The target was the MKRN2 opposite strand protein from Unionidae, possibly a single domain of it, with the sequence: MGEPPDEDIRCFQHCQREVNILCFRVPDFCPICKADVRKSASRIPPYLIISPFTDAAQTQYSVVIKPTIGTFLRDYTNQSNLHVGVTDSHGTVYDYDEDGVNMNSPGWDKCVTLDLTQGVSDKFIRSWDENLLVFSQHSDWTKCRYDESSWNCFDFVIQFLQALGMDQVYPQIRNRSTFCQEFVRPKTYKAAQYISLYRDIKQLGYVCQPSQIT

The starting design was a 65-residue minibinder: MKDSREEQKRIIAKILYEINQSAKGAKMLEEYISYMSPEQKEIFKELYGMTPEEYLEILKKRDSQ

The site consisted mostly of target loops. A largely nonpolar stretch from Ile44 to Ile50 followed Ser42 and Arg43, with Val26, the charged Asp8 and Arg17, and the strand residue Arg10 completing the surface. The binder laid its first two helices against this site and reached it from the third through Gln40. All structures and outcomes described here were computed, and no binding was measured. Each variant was compared with the template, the best design up to that point.

The first variant combined Lys27→Arg and Glu31→Asp in the binder's second helix. Lys27 had grazed target Asp8, while Glu31 had lain against target Arg10 in a salt bridge. The pair was computed to be unfavorable. Arg27 formed a salt bridge with Asp8, and Asp31 kept the one to Arg10 while touching target Leu48. However, binder Tyr35 lost target Val37 and binder Gln40 lost its hydrogen bond to the target Arg43 backbone, which may have outweighed the gains.

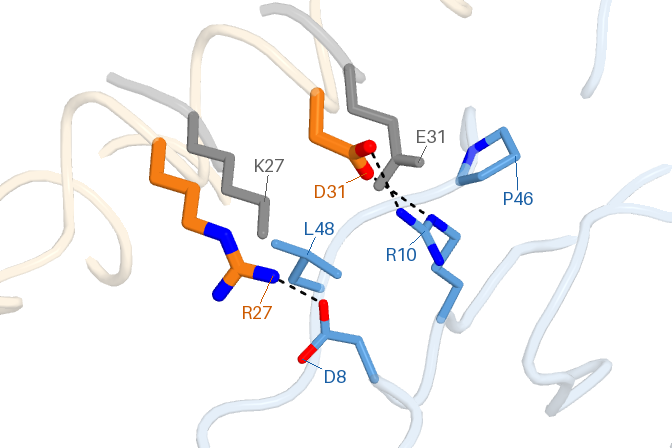
Glu31→Asp and Lys27→Arg near target Asp8, Arg10 and Leu48, with old side chains gray, new ones orange and target residues blue. Throughout, dashed lines are the polar contacts of just the one model drawn; the description keeps to bonds found in a majority of the models.

Met28→Leu and Tyr35→Asp altered the same helix. Met28 had rested on target Leu48; Tyr35 had covered target Val26, Val37, Arg38 and Pro46 and hydrogen-bonded to Arg38. This variant came out far behind in the prediction, with no reliable placement on the target. Replacing a broad ring with a small, charged group on a mostly nonpolar patch was the likelier cause, although Leu28 could have contributed.

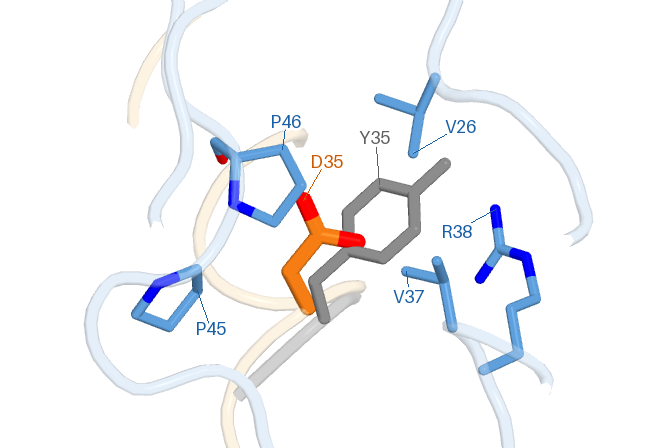
Tyr35→Asp overlaid on the template's pose, beside target Val26, Val37, Arg38 and Pro46.

Met1→Leu changed a terminal residue that only brushed target Arg17, and Leu16→Gln a first-helix residue with no stable target contact. Together they were predicted to impair binding. Both positions met the target much as before, so the contacts offered no explanation.

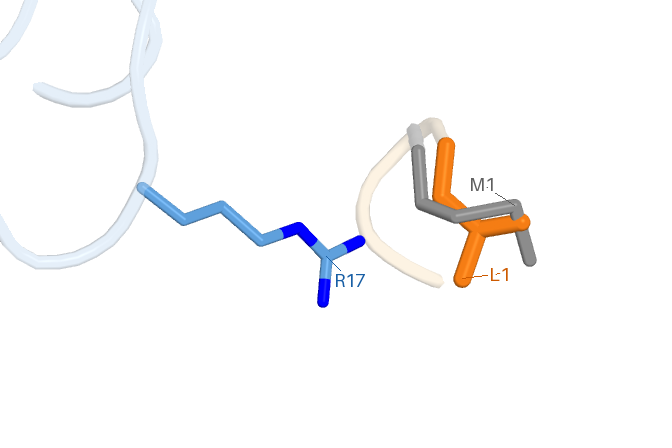
Met1→Leu beside target Arg17.

Glu31→Asn was paired with Gln40→Leu. Glu31 had supplied the salt bridge to target Arg10, and Gln40 had hydrogen-bonded to the backbone of target Ser42 and Arg43 while lying on Pro45. The computed outcome was strongly unfavorable, and the binder's position became uncertain. Asparagine lacks the charge and leucine cannot make side-chain hydrogen bonds, so two polar anchors were probably weakened at once.

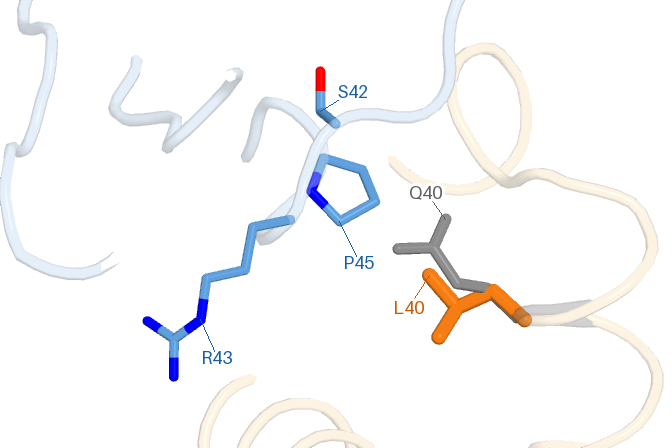
Gln40→Leu overlaid on the template's pose, with target Ser42, Arg43 and Pro45.

Glu7→Phe and Glu31→Gln replaced the acids that had paired with target Arg17 and Arg10, respectively. The variant fell behind in the prediction. Phe7 settled against target Arg43, Ile44, Ile213 and Thr214, binder Ile11 also reached Ile213, and Gln31 hydrogen-bonded to Arg10. The extra packing apparently did not repay the loss of two salt bridges and of binder Gln40's bond to the Arg43 backbone.

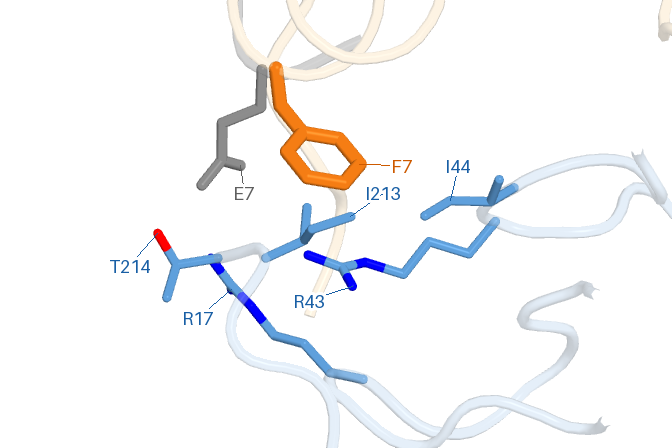
Glu7→Phe among target Arg17, Arg43, Ile44, Ile213 and Thr214.

Lys14→Arg and Lys27→Tyr concerned two lightly engaged lysines, the first without a lasting target contact and the second just reaching target Asp8. These swaps were predicted to improve binding, and both entered the template. Tyr27 hydrogen-bonded to target Arg10 and lay on Leu48, whereas Arg14 only skimmed target Ile44, Tyr47 and Ile213. A ring with a polar tip plausibly suited this border between charged and nonpolar surface, though its share was not isolated.

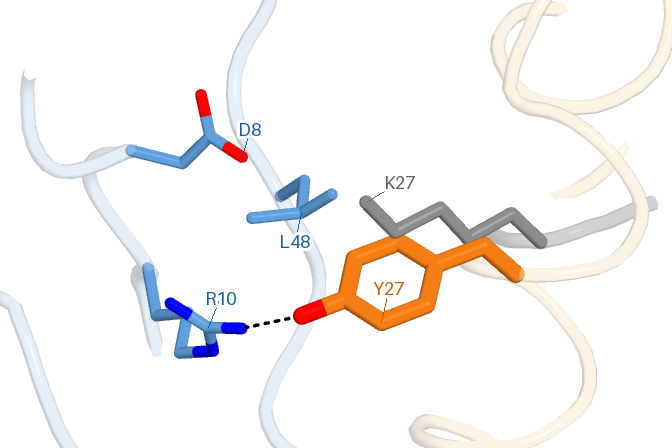
Lys27→Tyr with target Asp8, Arg10 and Leu48.

Tyr27→Leu then replaced the ring that met target Arg10 and Leu48, while Gln40→Asn shortened the residue holding the backbone of target Ser42 and Arg43. The prediction placed this variant far behind, without a dependable binding pose. Leucine had no hydroxyl to offer, and asparagine, one carbon shorter than glutamine, may have been unable to reach the backbone.

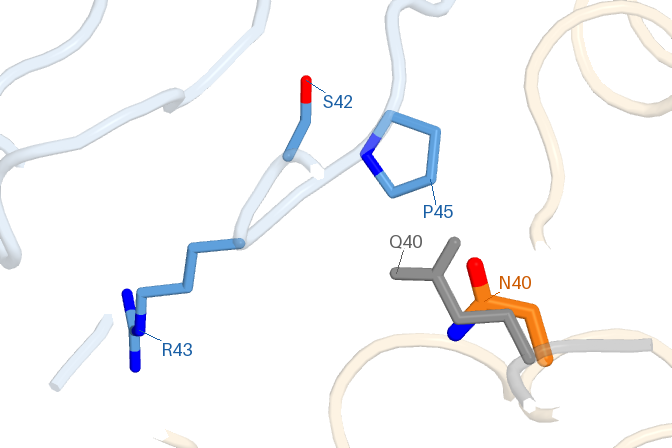
Gln40→Asn with target Ser42, Arg43 and Pro45.

Another variant carried Ile15→Val, Ser37→Lys and Gln40→Glu. Ile15 had leaned on target Tyr47, the loop residue Ser37 had grazed target Ala41, and Gln40 had bonded to the neighboring backbone. The combination was computed to be highly unfavorable, again leaving the pose unresolved. Glutamate matches glutamine in length but cannot ordinarily donate a hydrogen bond, one possible cause among the three changes.

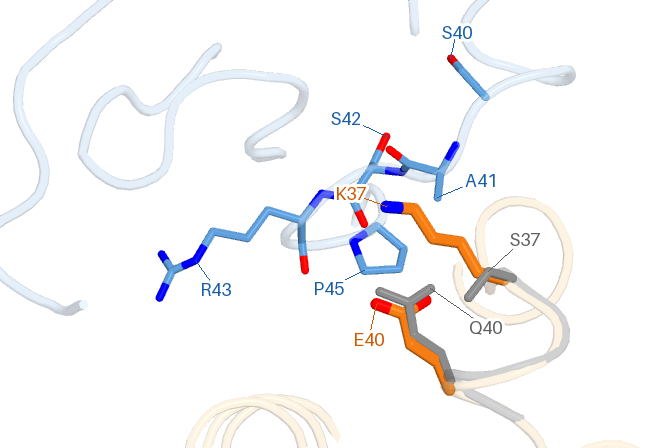
Gln40→Glu and Ser37→Lys overlaid on the template's pose, near target Ala41, Ser42, Arg43 and Pro45.

Asp3→Gly, Ile15→Val and Met28→Arg were tried together. Asp3, in the binder's opening loop, had formed a salt bridge with target Arg43; Ile15 and Met28 had touched target Tyr47 and Leu48. Predicted binding was severely impaired. Val15 and Arg28 retained those partners, but Gly3 made no persistent contact. The missing salt bridge was the clearest loss, and the smaller valine may also have fitted less closely.

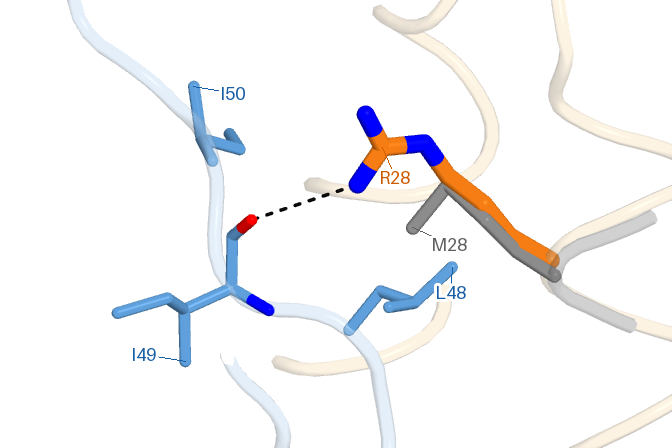
Met28→Arg beside target Leu48, Ile49 and Ile50.

Lys2→Pro changed a loop residue with no regular target contact, and Glu18→Lys reversed the charge of a first-helix residue resting on target Ile50. The variant came out ahead in the prediction and became the template. Pro2 remained unengaged, and Lys18 only brushed target Tyr47 and Ile50. These contacts did not explain the gain; a stiffer terminus or a more suitable charge were possibilities.

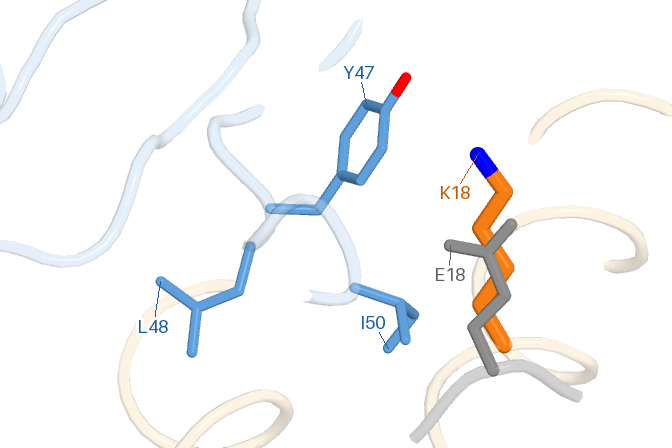
Glu18→Lys near target Tyr47, Leu48 and Ile50.

Arg14→Ile, Lys18→Met and Tyr35→Phe made three positions less polar. Arg14 had no consistent contact in this template, Lys18 lightly touched target Tyr47 and Ile50, and Tyr35 covered the patch around target Val26 while bonding to Arg38. The set was computed to be unfavorable. Ile14 grazed target Ile213, Met18 pressed on Tyr47 and Ile50, and Phe35 added target Pro45 but lost the hydrogen bond. More nonpolar contact was therefore insufficient, perhaps because the hydroxyl or the two positive charges mattered.

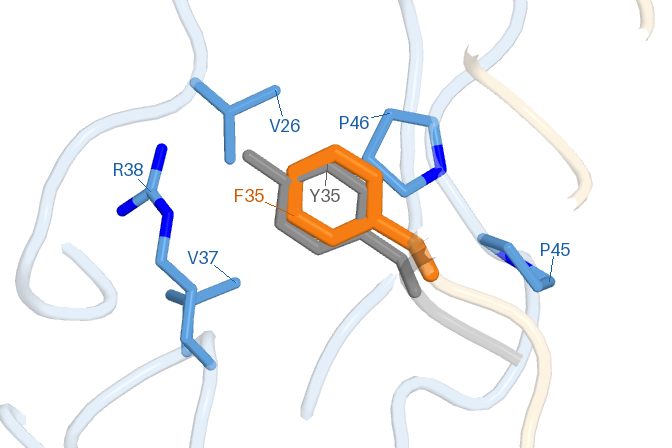
Tyr35→Phe against target Val26, Val37, Arg38, Pro45 and Pro46.

Tyr27→Arg, Met28→Tyr and Gln40→Lys replaced the residues that had engaged, in turn, target Arg10 and Leu48, Leu48 alone, and the Ser42–Pro45 segment. A large impairment of binding was predicted. Arg27 paired with target Asp8 and Tyr28 spanned Leu48 and Ile50, but Lys40 kept only the Pro45 contact. Elsewhere, binder Gln8, Lys24 and Tyr35 lost their links to the target's Arg43 backbone, Asp8 and Val37, respectively. Losing the backbone bonds from both glutamines probably loosened the interface.

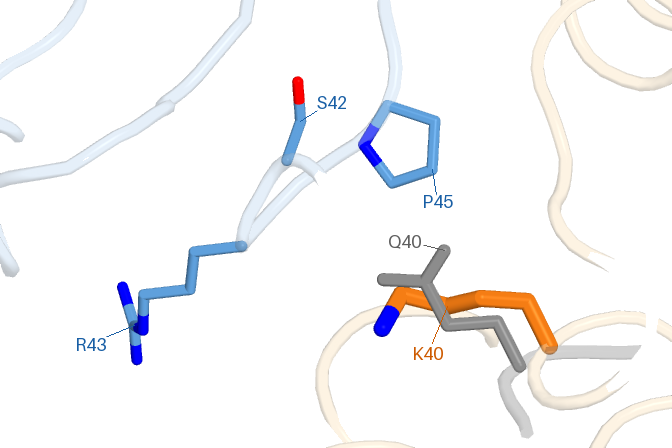
Gln40→Lys with target Ser42, Arg43 and Pro45.

Met28→Arg and Glu31→Asp returned, now alongside Glu30→Lys. Met28 had lain on target Leu48, Glu31 had paired with target Arg10, and Glu30 had no steady partner. This combination was computed to be favorable and was carried forward. Arg28 hydrogen-bonded to the backbone of target Leu48 and Ile49 and lay along Leu48 and Ile50. Asp31 kept the salt bridge and added Leu48, while Lys30 stayed unengaged. Binder Tyr27 moved its hydrogen bond from Arg10 to target Asp8, binder Lys24 released Asp8, and binder Tyr35 left target Val37. Both returning swaps had appeared in unfavorable variants, so their value may have depended on context; Arg28 had not made these backbone bonds before.

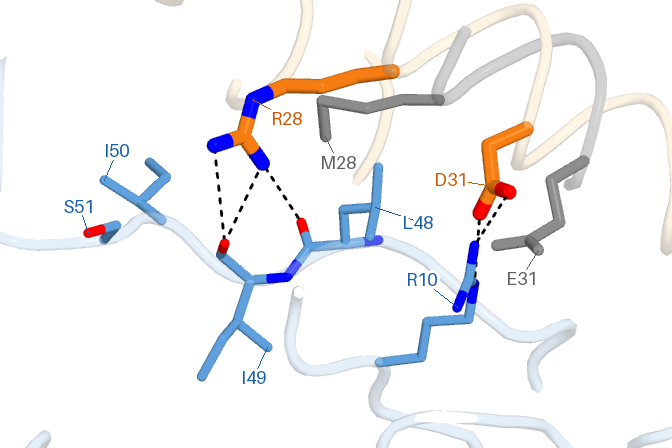
Met28→Arg and Glu31→Asp with target Arg10, Leu48, Ile49 and Ile50.

Tyr32→Phe and Tyr35→Ile addressed two rings in the second helix. Tyr32 had rested on target Pro45 and Tyr47, and Tyr35 on target Arg10, Val26 and Pro46. The variant trailed by a wide margin in the prediction and could not be placed with confidence. Branched isoleucine probably could not reproduce the flat face of Tyr35, although the missing hydroxyl at position 32 may also have mattered.

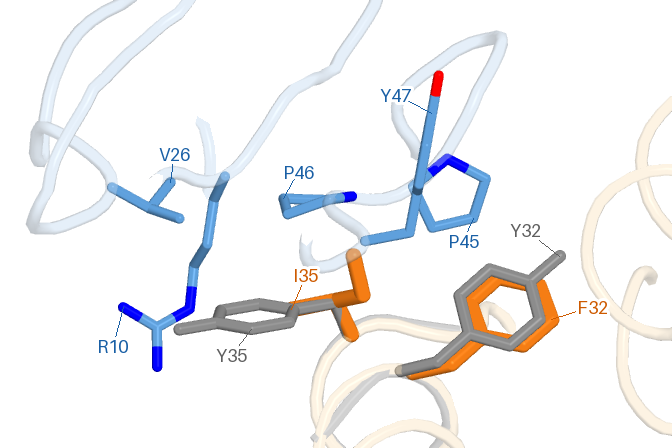
Tyr35→Ile and Tyr32→Phe overlaid on the template's pose, with target Arg10, Val26, Pro45, Pro46 and Tyr47.

Gln8→Glu replaced a residue bonded to the target Arg43 backbone, and Asp31→Ser one that paired with target Arg10 and touched Leu48. The two were predicted to impair binding greatly. Glu8 had no stable contact, Ser31 merely skimmed target Arg10, Pro46 and Leu48, and binder Asp3 no longer lay against Arg43. The loss of a hydrogen-bond donor and a salt bridge offered a reasonable explanation.

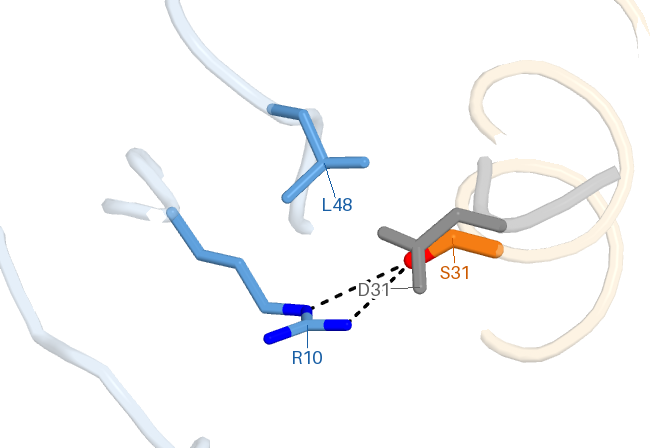
Asp31→Ser beside target Arg10 and Leu48.

Tyr27→Arg was combined with the reversion Arg28→Met. Tyr27 had bonded to target Asp8 and touched Leu48, while Arg28 had held the backbone of target Leu48 and Ile49. The computed result was unfavorable. Arg27 formed a salt bridge with Asp8 and kept Leu48, but Met28 touched only target Ile50. New packing by binder Ile11, Lys18 and Lys24 on target Arg43, Tyr47 and Ile50 seemingly could not replace the backbone bonds or the ring.

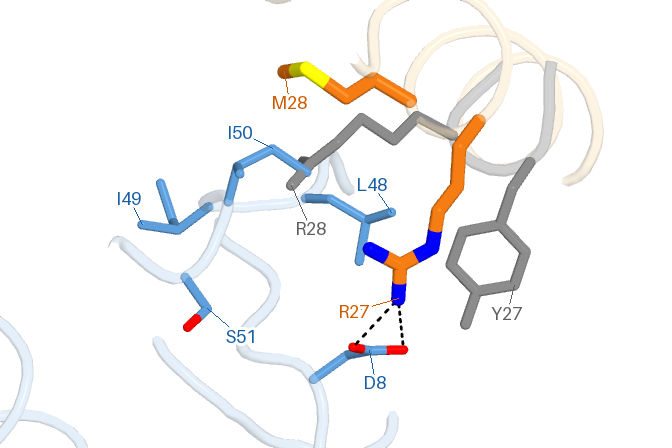
Arg28→Met and Tyr27→Arg with target Asp8, Leu48, Ile49 and Ile50.

Ile15→Leu and Lys18→Asp changed first-helix residues that lay on target Tyr47 and Ile50, respectively. The variant finished far behind in the prediction. Leu15 still met Tyr47, but Asp18 lost contact with the target. A short acid probably suited this nonpolar spot poorly, since the longer glutamate, lysine and methionine had all reached Ile50, though leucine's different shape could have contributed.

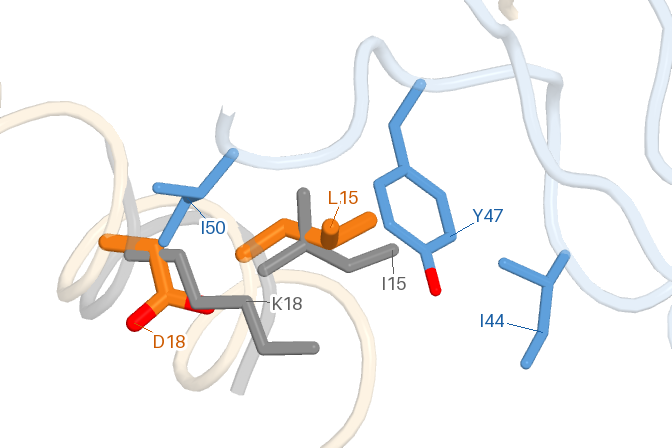
Lys18→Asp and Ile15→Leu near target Ile44, Tyr47 and Ile50.

The best design overall carried Lys2→Pro, Lys14→Arg, Glu18→Lys, Lys27→Tyr, Met28→Arg, Glu30→Lys and Glu31→Asp. It came out far ahead of the start in the prediction, with a confidently modelled interface and the sequence: MPDSREEQKRIIARILYKINQSAKGAYRLKDYISYMSPEQKEIFKELYGMTPEEYLEILKKRDSQ

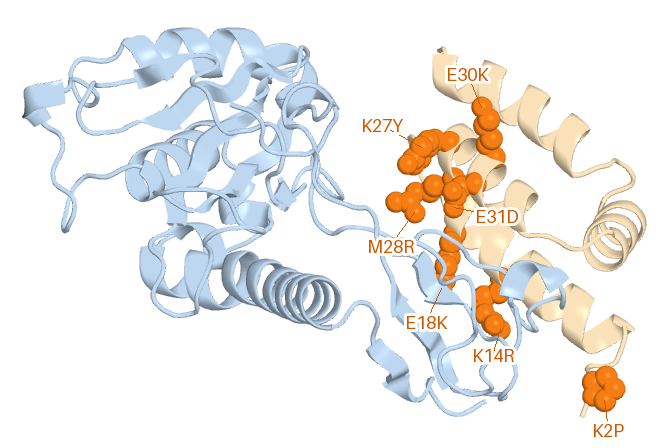
The final complex, with the target pale blue, the binder pale orange and side chains differing from the start as orange spheres.

The predictions favored a binder that covered the target's nonpolar loop and fastened it with polar contacts, although no swap was tested alone. Binder Ile11 and Ile15 covered target Ile44 and Tyr47, Tyr32 and Tyr35 presented rings to target Pro45 and Pro46, and a long side chain at position 18 reached target Ile50. Hydrogen-bond donors held the target backbone: Gln8 at Arg43, Gln40 at Ser42, and Arg28 at Leu48 and Ile49. Acids at binder positions 3, 7 and 31 met target Arg43, Arg17 and Arg10, while Tyr27 spanned target Asp8 and Leu48. The predictions argued against variants that removed these acids, put a short acid at position 18, or gave up the tyrosine at 27 or 35, even when nonpolar contact increased. They argued most consistently against replacing Gln40, since every variant that did so fell far behind.